Scientist: What surface of the target does this nanobody cover?

Colleague: The target is a DUF493 domain-containing protein from Sporocytophaga, possibly one domain of it. The binder covers part of its sheet, its C-terminal tail and the neighbouring helices. All structures and binding outcomes here are computed, not measured.

Scientist: Here are the sequences, numbered sequentially along each chain rather than by an antibody scheme.

Target: MEDKKFKGLQERLEKLSWPSIYMFKFIVPTEKEKELVDIFEGRITEKKYSQKGNYVSVTSTFAVESGDSVLHYYKEASKIEGVVAL

Starting binder: QVQLQESGGGLVQPGGSLRLSCAASGRTFGIAILGWFRQAPGKGREFVASIINRRDIIDYTDSVKGRFTISRDNAKNTMYLQMNNLKPEDTATYYCARRELSPFNPPGGEYDHWGQGTQVTVSS

In silico complex, binder last:
Amino acid sequence: MEDKKFKGLQERLEKLSWPSIYMFKFIVPTEKEKELVDIFEGRITEKKYSQKGNYVSVTSTFAVESGDSVLHYYKEASKIEGVVAL
Amino acid sequence: QVQLQESGGGLVQPGGSLRLSCAASGRTFGIAILGWFRQAPGKGREFVASIINRRDIIDYTDSVKGRFTISRDNAKNTMYLQMNNLKPEDTATYYCARRELSPFNPPGGEYDHWGQGTQVTVSS
């Protein structure tokens, strides 16, 4: 249904063993950084700003219990205007 | 369809400089990761530098940090690699590459568009 856009990700996640350490990396406009950080409850392991500071790459790496949990984070992050996944 | 064409390679002495260009044509919409790779004869392709277009987040392999600078000119749809203080070990064919990004799928695979390469030779 609305999950068609996540089908490729879903298929890759089904091939992994769970629980597993998963690295999330997203780029957002800097003014959207708080929204992204809040999705991960402050579990941020790395940040990298663009040269002019208009964009930030945020990395969150932690143990995740299932592919469905990973998918949840992608679905929430995808709601942020201007986000791309890495 | 996206086409990439490198230029600016050549022969240069150690310590010299070259600027490579990667001109893109066709459908270049969207957010993409743009990369420079190099391959010496008999070796595998090696990552050199990348920039995310319209976001300008930049990465370099360790051996070129401080010597190489990646940049873009949006008006010309062109990416550049400024290579300073060149060393014989920088000798390789340099390729530019592109992969489109999305909010829904991380890139799980390789870059999907490649140029034909430009030769850089550093020798005394």
């Amino acid at each position: 249904m609305e999950d068609k856009k996540f089908k490729g990700l879903q298929e890759r996640l089904e091939k992994l063993s769970w629980p597993s350490i998963y690295m999330f990396k997203f780029i957002v406009p800097t003014e959207k950084e708080k929204e992204l950080v809040d999705i991960f409850e402050g579990r941020i392991t790395e940040k990298k700003y663009s040269q002019k500071g208009n964009y930030v790459s945020v990395t969150s790496t932690f143990a995740v219990e299932s592919g469905d949990s990973v998918l949840h984070y992608y679905k929430e992050a995808s709601k942020i205007e201007g986000v791309v996944a890495l | 369809q996206v086409q990439l064409q490198e230029s600016g390679g050549g022969l240069v002495q150690p310590g010299g400089s070259l600027r490579l260009s990667c001109a893109a044509s066709g459908r270049t919409f969207g957010i993409a990761i743009l990369g420079w790779f190099r391959q010496a004869p008999g070796k595998g392709r090696e990552f050199v530098a990348s920039i995310i277009n319209r976001r300008d987040i930049i990465d370099y392999t360790d051996s070129v940090k401080g010597r190489f600078t990646i940049s873009r000119d949006n008006a010309k749809n062109t990416m550049y690699l400024q290579m300073n203080n060149l060393k014989p070990e920088d000798t390789a064919t340099y390729y530019c590459a592109r992969r489109e990004l999305s909010p829904f799928n991380p890139p799980g695979g390789e870059y999907d568009h490649w140029g034909q390469g430009t030769q850089v030779t550093v020798s005394s």

The binder's CDR2 lies against the sheet, and CDR3 spans the tail and helices. The first design is I52T/F104L/P107D. Binder I52 touches target I27 and L86, F104 meets target K5, F6 and S78, and P107 rests on target L86. How should it rank against the start?

Colleague: Far below in predicted binding, with no reliable pose. Shrinking two nonpolar side chains and putting a charge beside a leucine may all contribute. The start remains the working design.

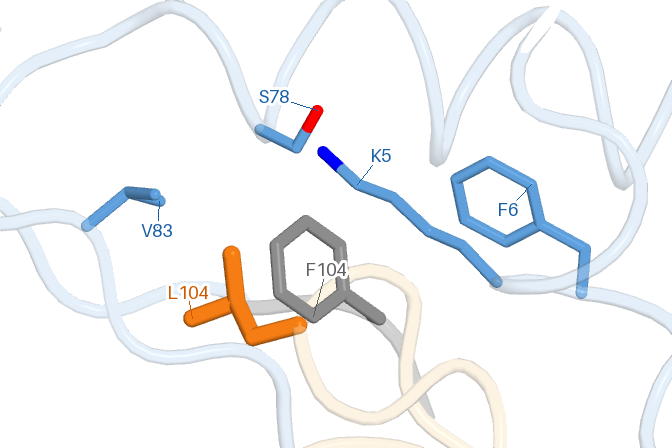
F104L beside target K5, F6, S78 and V83, with the old side chain gray, the new one orange and target residues blue. The close-ups each come from a single predicted structure, whose polar contacts are dashed; only those that persist from model to model count as bonds in the text.

Scientist: Take I57F/P107F/G108F. Binder I57 lies on target I27, K48, S50 and Y55 through S57, P107 touches target L86, and G108 grazes target R12. Is predicted binding gained or reduced?

Colleague: Gained, and this becomes the working design. F57 adds target Y49, and F107 moves to target L9 and R12, while F108 finds no lasting partner. The rings plausibly bury more surface, though none can take sole credit.

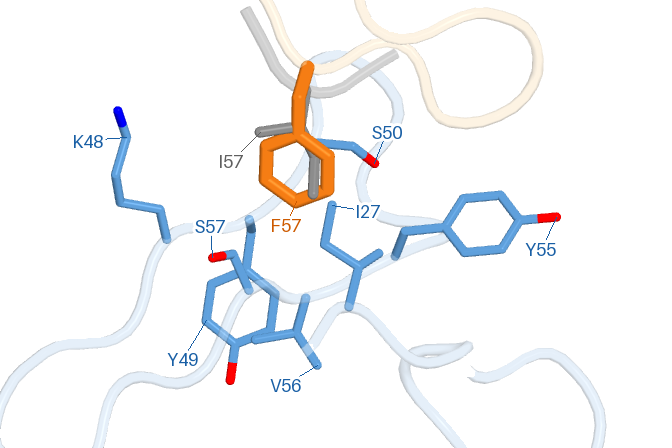
I57F among target I27, K48, Y49, S50 and Y55.

Scientist: In I33F/F104Q, binder I33 only brushes target L86, and F104 sits against target K5, F6 and S78. Should it bind more or less avidly?

Colleague: Much less avidly, the prediction suggests, and its placement is uncertain. Glutamine may be too polar beside target F6, or F33 may crowd the binder's own loops.

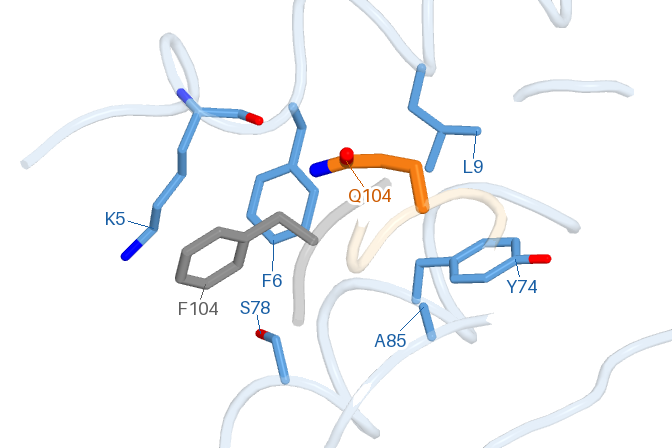
F104Q laid onto the earlier design's pose, near target K5, F6, L9 and S78.

Scientist: With F57R/P106S, binder F57 covers the sheet and P106 nestles against target L9, Y74, A85 and L86. Is binding tightened or loosened?

Colleague: Greatly loosened in the model, which settles on no trustworthy complex. Arginine would bring positive charge near target K48, and serine would give up proline's rigidity and nonpolar ring.

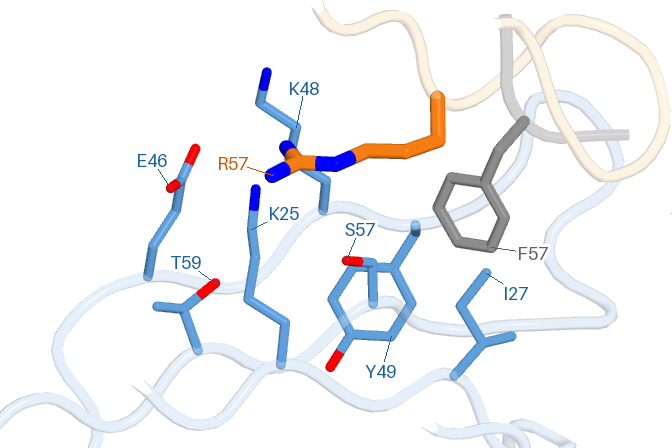
F57R near target K25, I27, K48 and Y49.

Scientist: For I31L/N105W, binder I31 in CDR1 touches target V84, and N105 touches target L9. Which way does that push binding?

Colleague: Sharply upward, as computed, so both substitutions enter the working design. L31 keeps target V84, while W105 spreads over target G8, L9 and R12. Binder F107 shifts to target L86, and F108 reaches target L9. Glycine leaves an exposed patch on a helix that a large nonpolar side chain could cover, although neither substitution is tested alone.

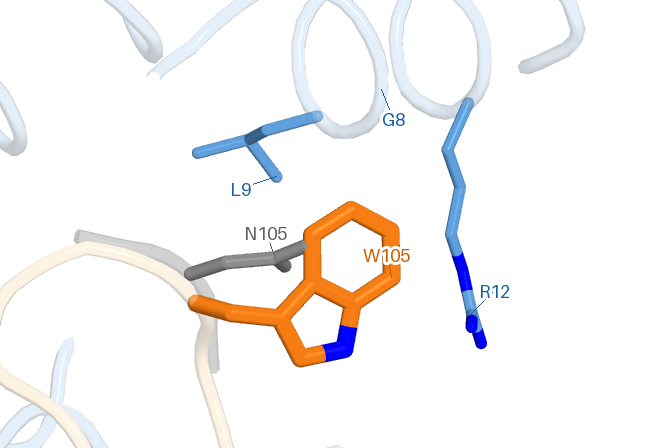
N105W beside target G8, L9 and R12.

Scientist: Now P103F/F108D. Binder P103 contacts target V83, and F108 lies against target L9 and R12. Where does it rank?

Colleague: Far below the working design in predicted binding. F103 reaches further, to target F6, F26, Y74 and A77 among others, but binder S102 loses its backbone hydrogen bond to target A85. D108 makes no lasting contact, even with target R12. The new packing may come at the cost of the loop's alignment.

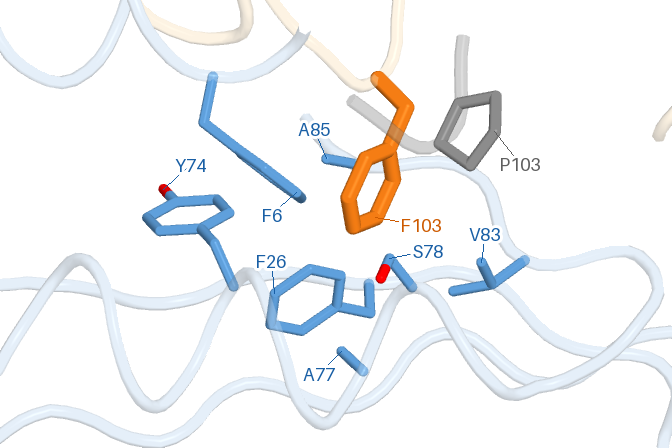
P103F among target F6, F26, Y74, A77 and V83.

Scientist: In P106W/E110G, binder P106 sits against target L9, Y74 and A85, and E110 forms a salt bridge with target R12. Is binding gained or reduced?

Colleague: Greatly reduced, by prediction. W106 meets target K5 instead, and G110 cannot form the bridge. The binder also lets go of target V83, V84 and the A85 hydrogen bond, suggesting that tryptophan does not fit the proline's niche and displaces the loop.

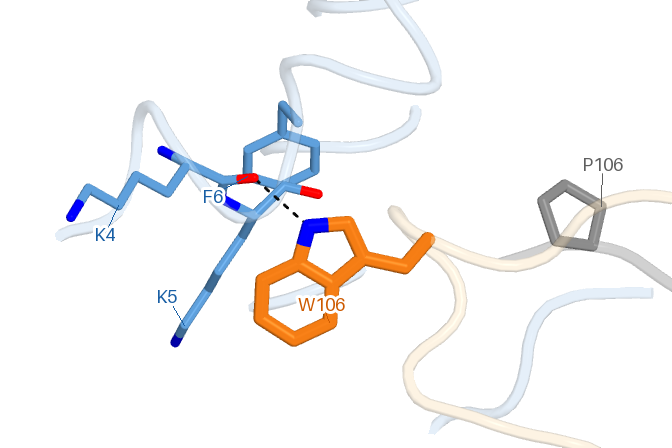
P106W near target K4, K5 and F6, with the old binder laid onto the new pose.

Scientist: F57I/W105N/F108G restores starting residues. Binder F57 spans the sheet, W105 covers target G8, L9 and R12, and F108 shares the latter two. More avid binding, or less?

Colleague: Far less avid, the model indicates. I57 misses target Y49, N105 retains only target L9, G108 has no steady partner, and binder E110 loses its salt bridge. Reduced coverage of both sheet and helix is a likely reason.

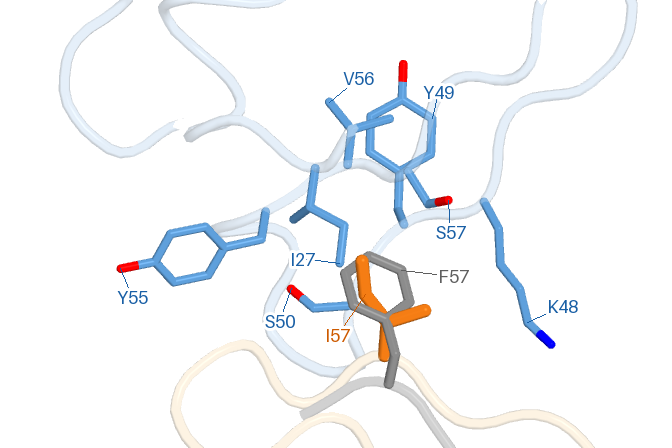
F57I among target I27, K48, Y49 and Y55.

Scientist: Consider F57W/P106T. Binder F57 lies between target I27, K48 and their neighbours, and P106 meets target L9, Y74 and A85. Does binding tighten or loosen?

Colleague: It is predicted to loosen greatly, with no dependable pose. Tryptophan may be too bulky for that site, or losing the proline may be enough by itself.

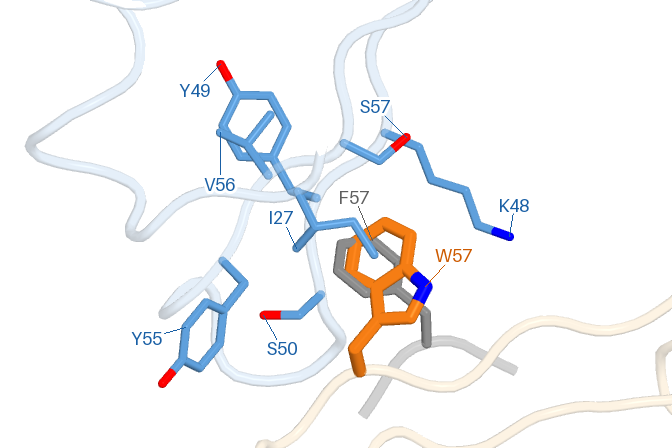
F57W near target I27, K48, Y49 and Y55.

Scientist: In P103H/F104Y/F108L, binder P103 touches target V83, F104 touches target K5, F6 and S78, and F108 touches target L9 and R12. In which direction does binding move?

Colleague: Downward, in the prediction. H103 hydrogen-bonds to the backbone of target V83, and Y104 keeps the old partners. L108 retains only target R12, however, and the binder's P106 loses target L9, F107 loses target L86 and E110 loses its bridge. Those losses may outweigh the new polar contacts.

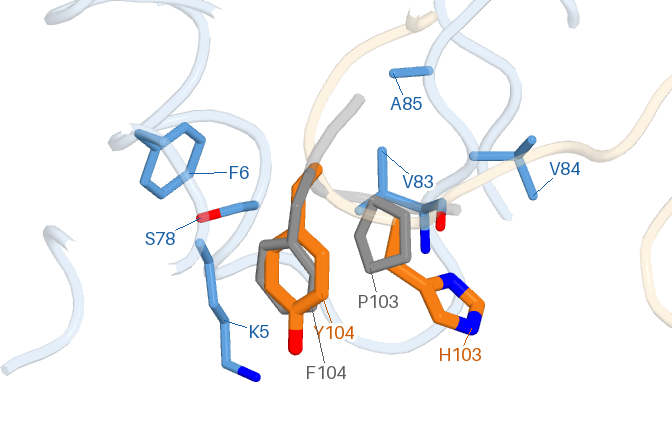
F104Y and P103H beside target K5, F6, S78 and V83.

Scientist: And F104Y/F108L, replacing the same two rings on the target's helices while keeping P103? How does it rank?

Colleague: Below the working design in predicted binding, so that decline does not require H103. Y104 adds a hydrogen bond to target K5, but L108 again misses target L9. Leucine may be too short, or tyrosine's hydroxyl costly to bury.

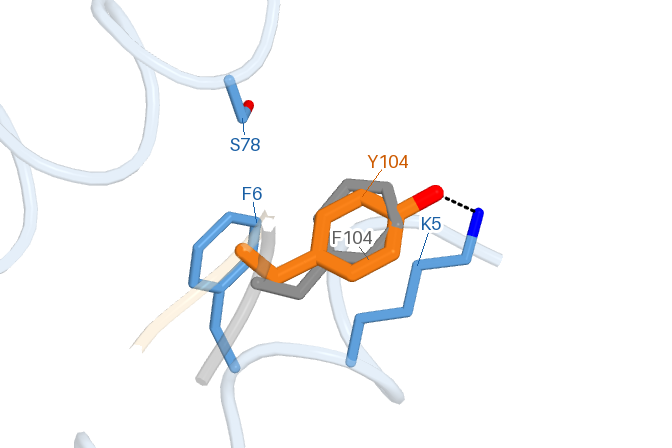
F104Y beside target K5, F6 and S78.

Scientist: With L101K/F104W, binder L101 lies on target V84 and L86, and F104 on target K5, F6 and S78. A gain or a reduction?

Colleague: A large predicted reduction, and no credible pose emerges. Lysine would put a charge on the hydrophobic tail, and tryptophan could overfill the helical site.

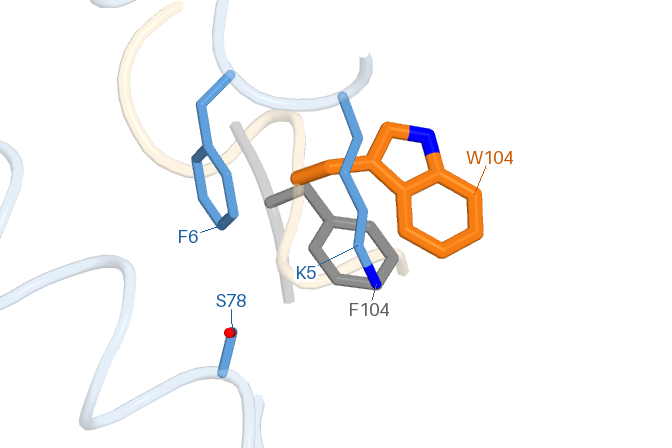
F104W near target K5, F6 and S78.

Scientist: In L31I/W105M, binder L31 touches target V84, and W105 covers target G8, L9 and R12. Should it bind more or less avidly?

Colleague: More avidly, as modelled, making this the working design. I31 keeps target V84, and M105 keeps target G8 and L9 but not R12. The contacts do not explain the gain, though flexible methionine might fit the helix more comfortably.

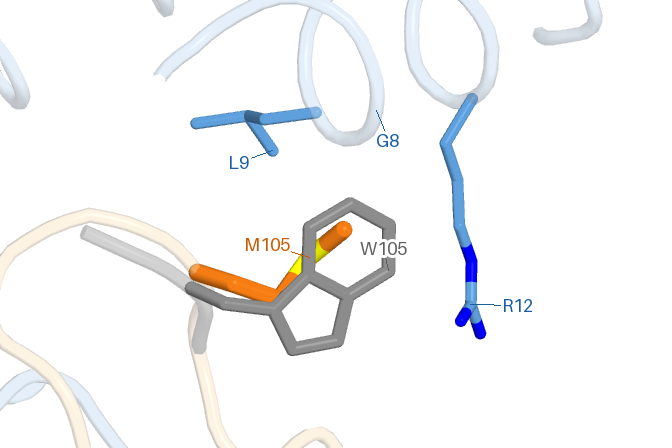
W105M beside target G8, L9 and R12.

Scientist: Take D56Y/P106G. Binder D56 skims target S50, Q51 and K52, while P106 rests against target L9, Y74 and A85. Tighter or looser?

Colleague: Much looser, by prediction, with the pose unresolved. Glycine removes proline's packing and frees the backbone, and tyrosine removes a negative charge near target K52. Either could matter.

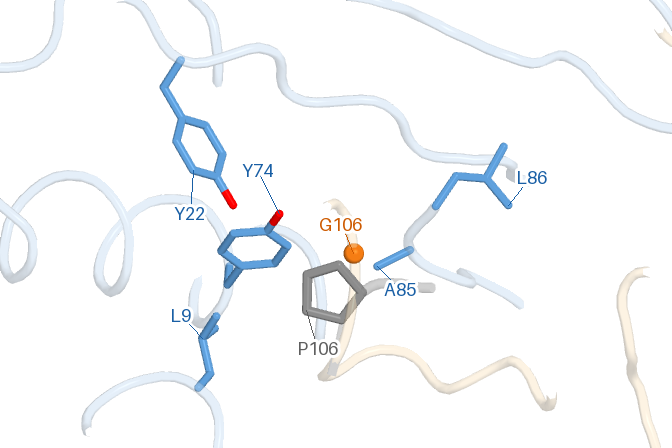
P106G near target L9, Y22, Y74, A85 and L86.

Scientist: In F104L/P106Y/E110W, binder F104 meets target K5, F6 and S78, P106 meets target L9, Y74 and A85, and E110 pairs with target R12. Which way does binding go?

Colleague: Steeply downward in the model, without a convincing placement. The design changes two nonpolar anchors and removes the bridging charge, so the causes cannot be separated.

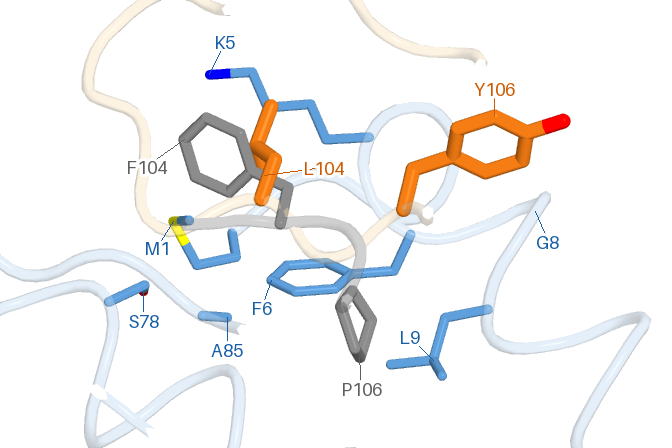
F104L and P106Y near target K5, F6, L9, S78 and A85.

Scientist: Now R55Y/S102L/P103I. Binder R55 lies against target I27 and Y55, hydrogen-bonding to that tyrosine and to the backbone of target G82. Binder S102 bonds backbone to backbone with target A85, and P103 touches target S78 and V83. Where does it rank?

Colleague: Far below the working design in predicted binding. The binder's new tyrosine touches target I27, Y55 and V84 but makes neither hydrogen bond. L102 only grazes target A85, and I103 has no persistent contact. Since the A85 bond uses the backbone, its loss suggests a shifted loop.

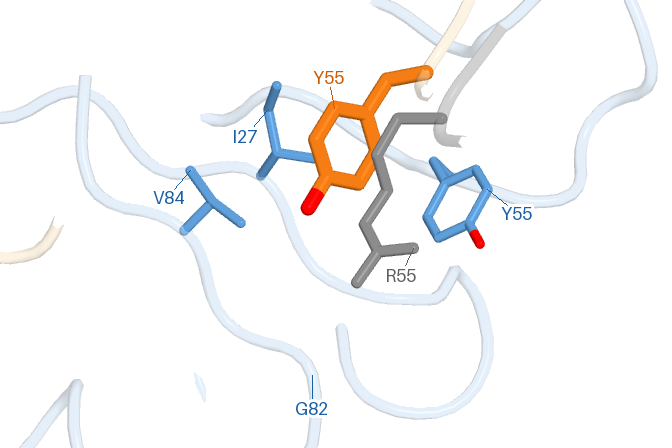
Binder R55Y beside target I27, Y55, G82 and V84.

Scientist: With I31M/F57Y, binder I31 touches target V84, and F57 covers target I27, K48 through S50 and Y55 through S57. Is binding gained or reduced?

Colleague: Greatly reduced, as computed. M31 slips off target V84. Binder Y57 hydrogen-bonds to target S57 and reaches L86, but leaves target Y49, Y55 and V56. Binder D59 gains salt bridges to target K25 and K48, while R55 loses its bond to target Y55. The hydroxyl may pull the ring out of place, though M31 could also contribute.

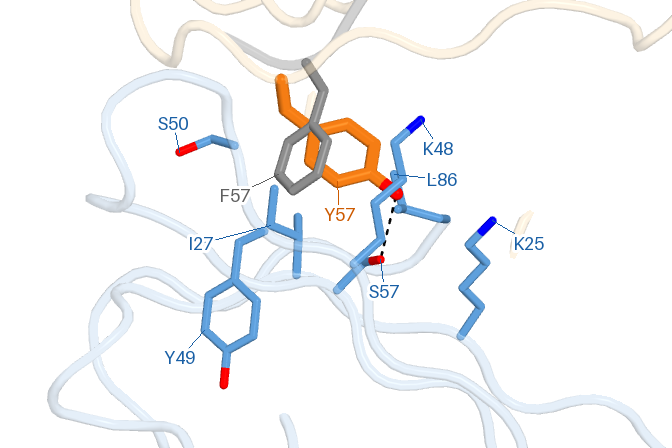
F57Y among target K25, I27, K48, S57 and L86.

Scientist: Which design comes out best, and what does this target want?

Colleague: The best carries I57F/N105M/P107F/G108F. It is predicted to bind far better than the start, with a confidently modelled interface.

Final binder: QVQLQESGGGLVQPGGSLRLSCAASGRTFGIAILGWFRQAPGKGREFVASIINRRDFIDYTDSVKGRFTISRDNAKNTMYLQMNNLKPEDTATYYCARRELSPFMPFFGEYDHWGQGTQVTVSS

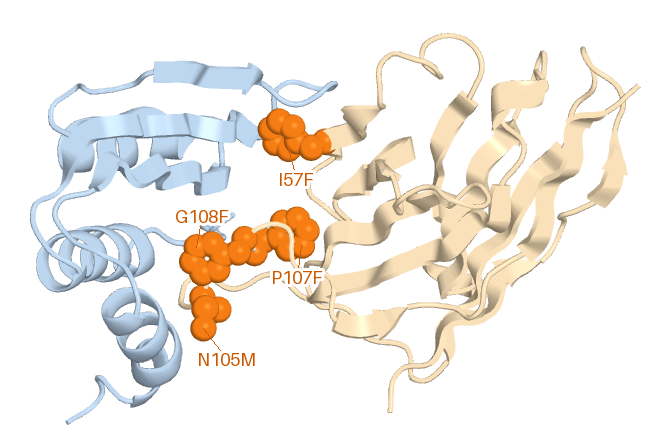
The final complex, with the target pale blue, the binder pale orange and side chains that differ from the start as orange spheres.

Colleague: The predictions favor broad nonpolar coverage held in place by polar bonds. On the sheet, that means binder F57, with R55 hydrogen-bonding to target Y55 and G82. Along target V84 to L86, they favor hydrophobic I31, L101 and F107 in the binder, with the backbones of S102 and F107 bonding to target A85. Against the helices, they favor binder F104 by target F6, M105 over target G8 and L9, F108 on target L9 and R12, and acidic E110 paired with that arginine. The compact, rigid prolines at binder 103 and 106 appear to suit the junction of tail and helices.

They disfavor designs that replace those prolines or F104, put charge on nonpolar patches, or exchange F57 for another residue, even another aromatic. Extra contacts or salt bridges do not reliably improve predicted binding. Because every design combines substitutions, each single-position preference remains an inference.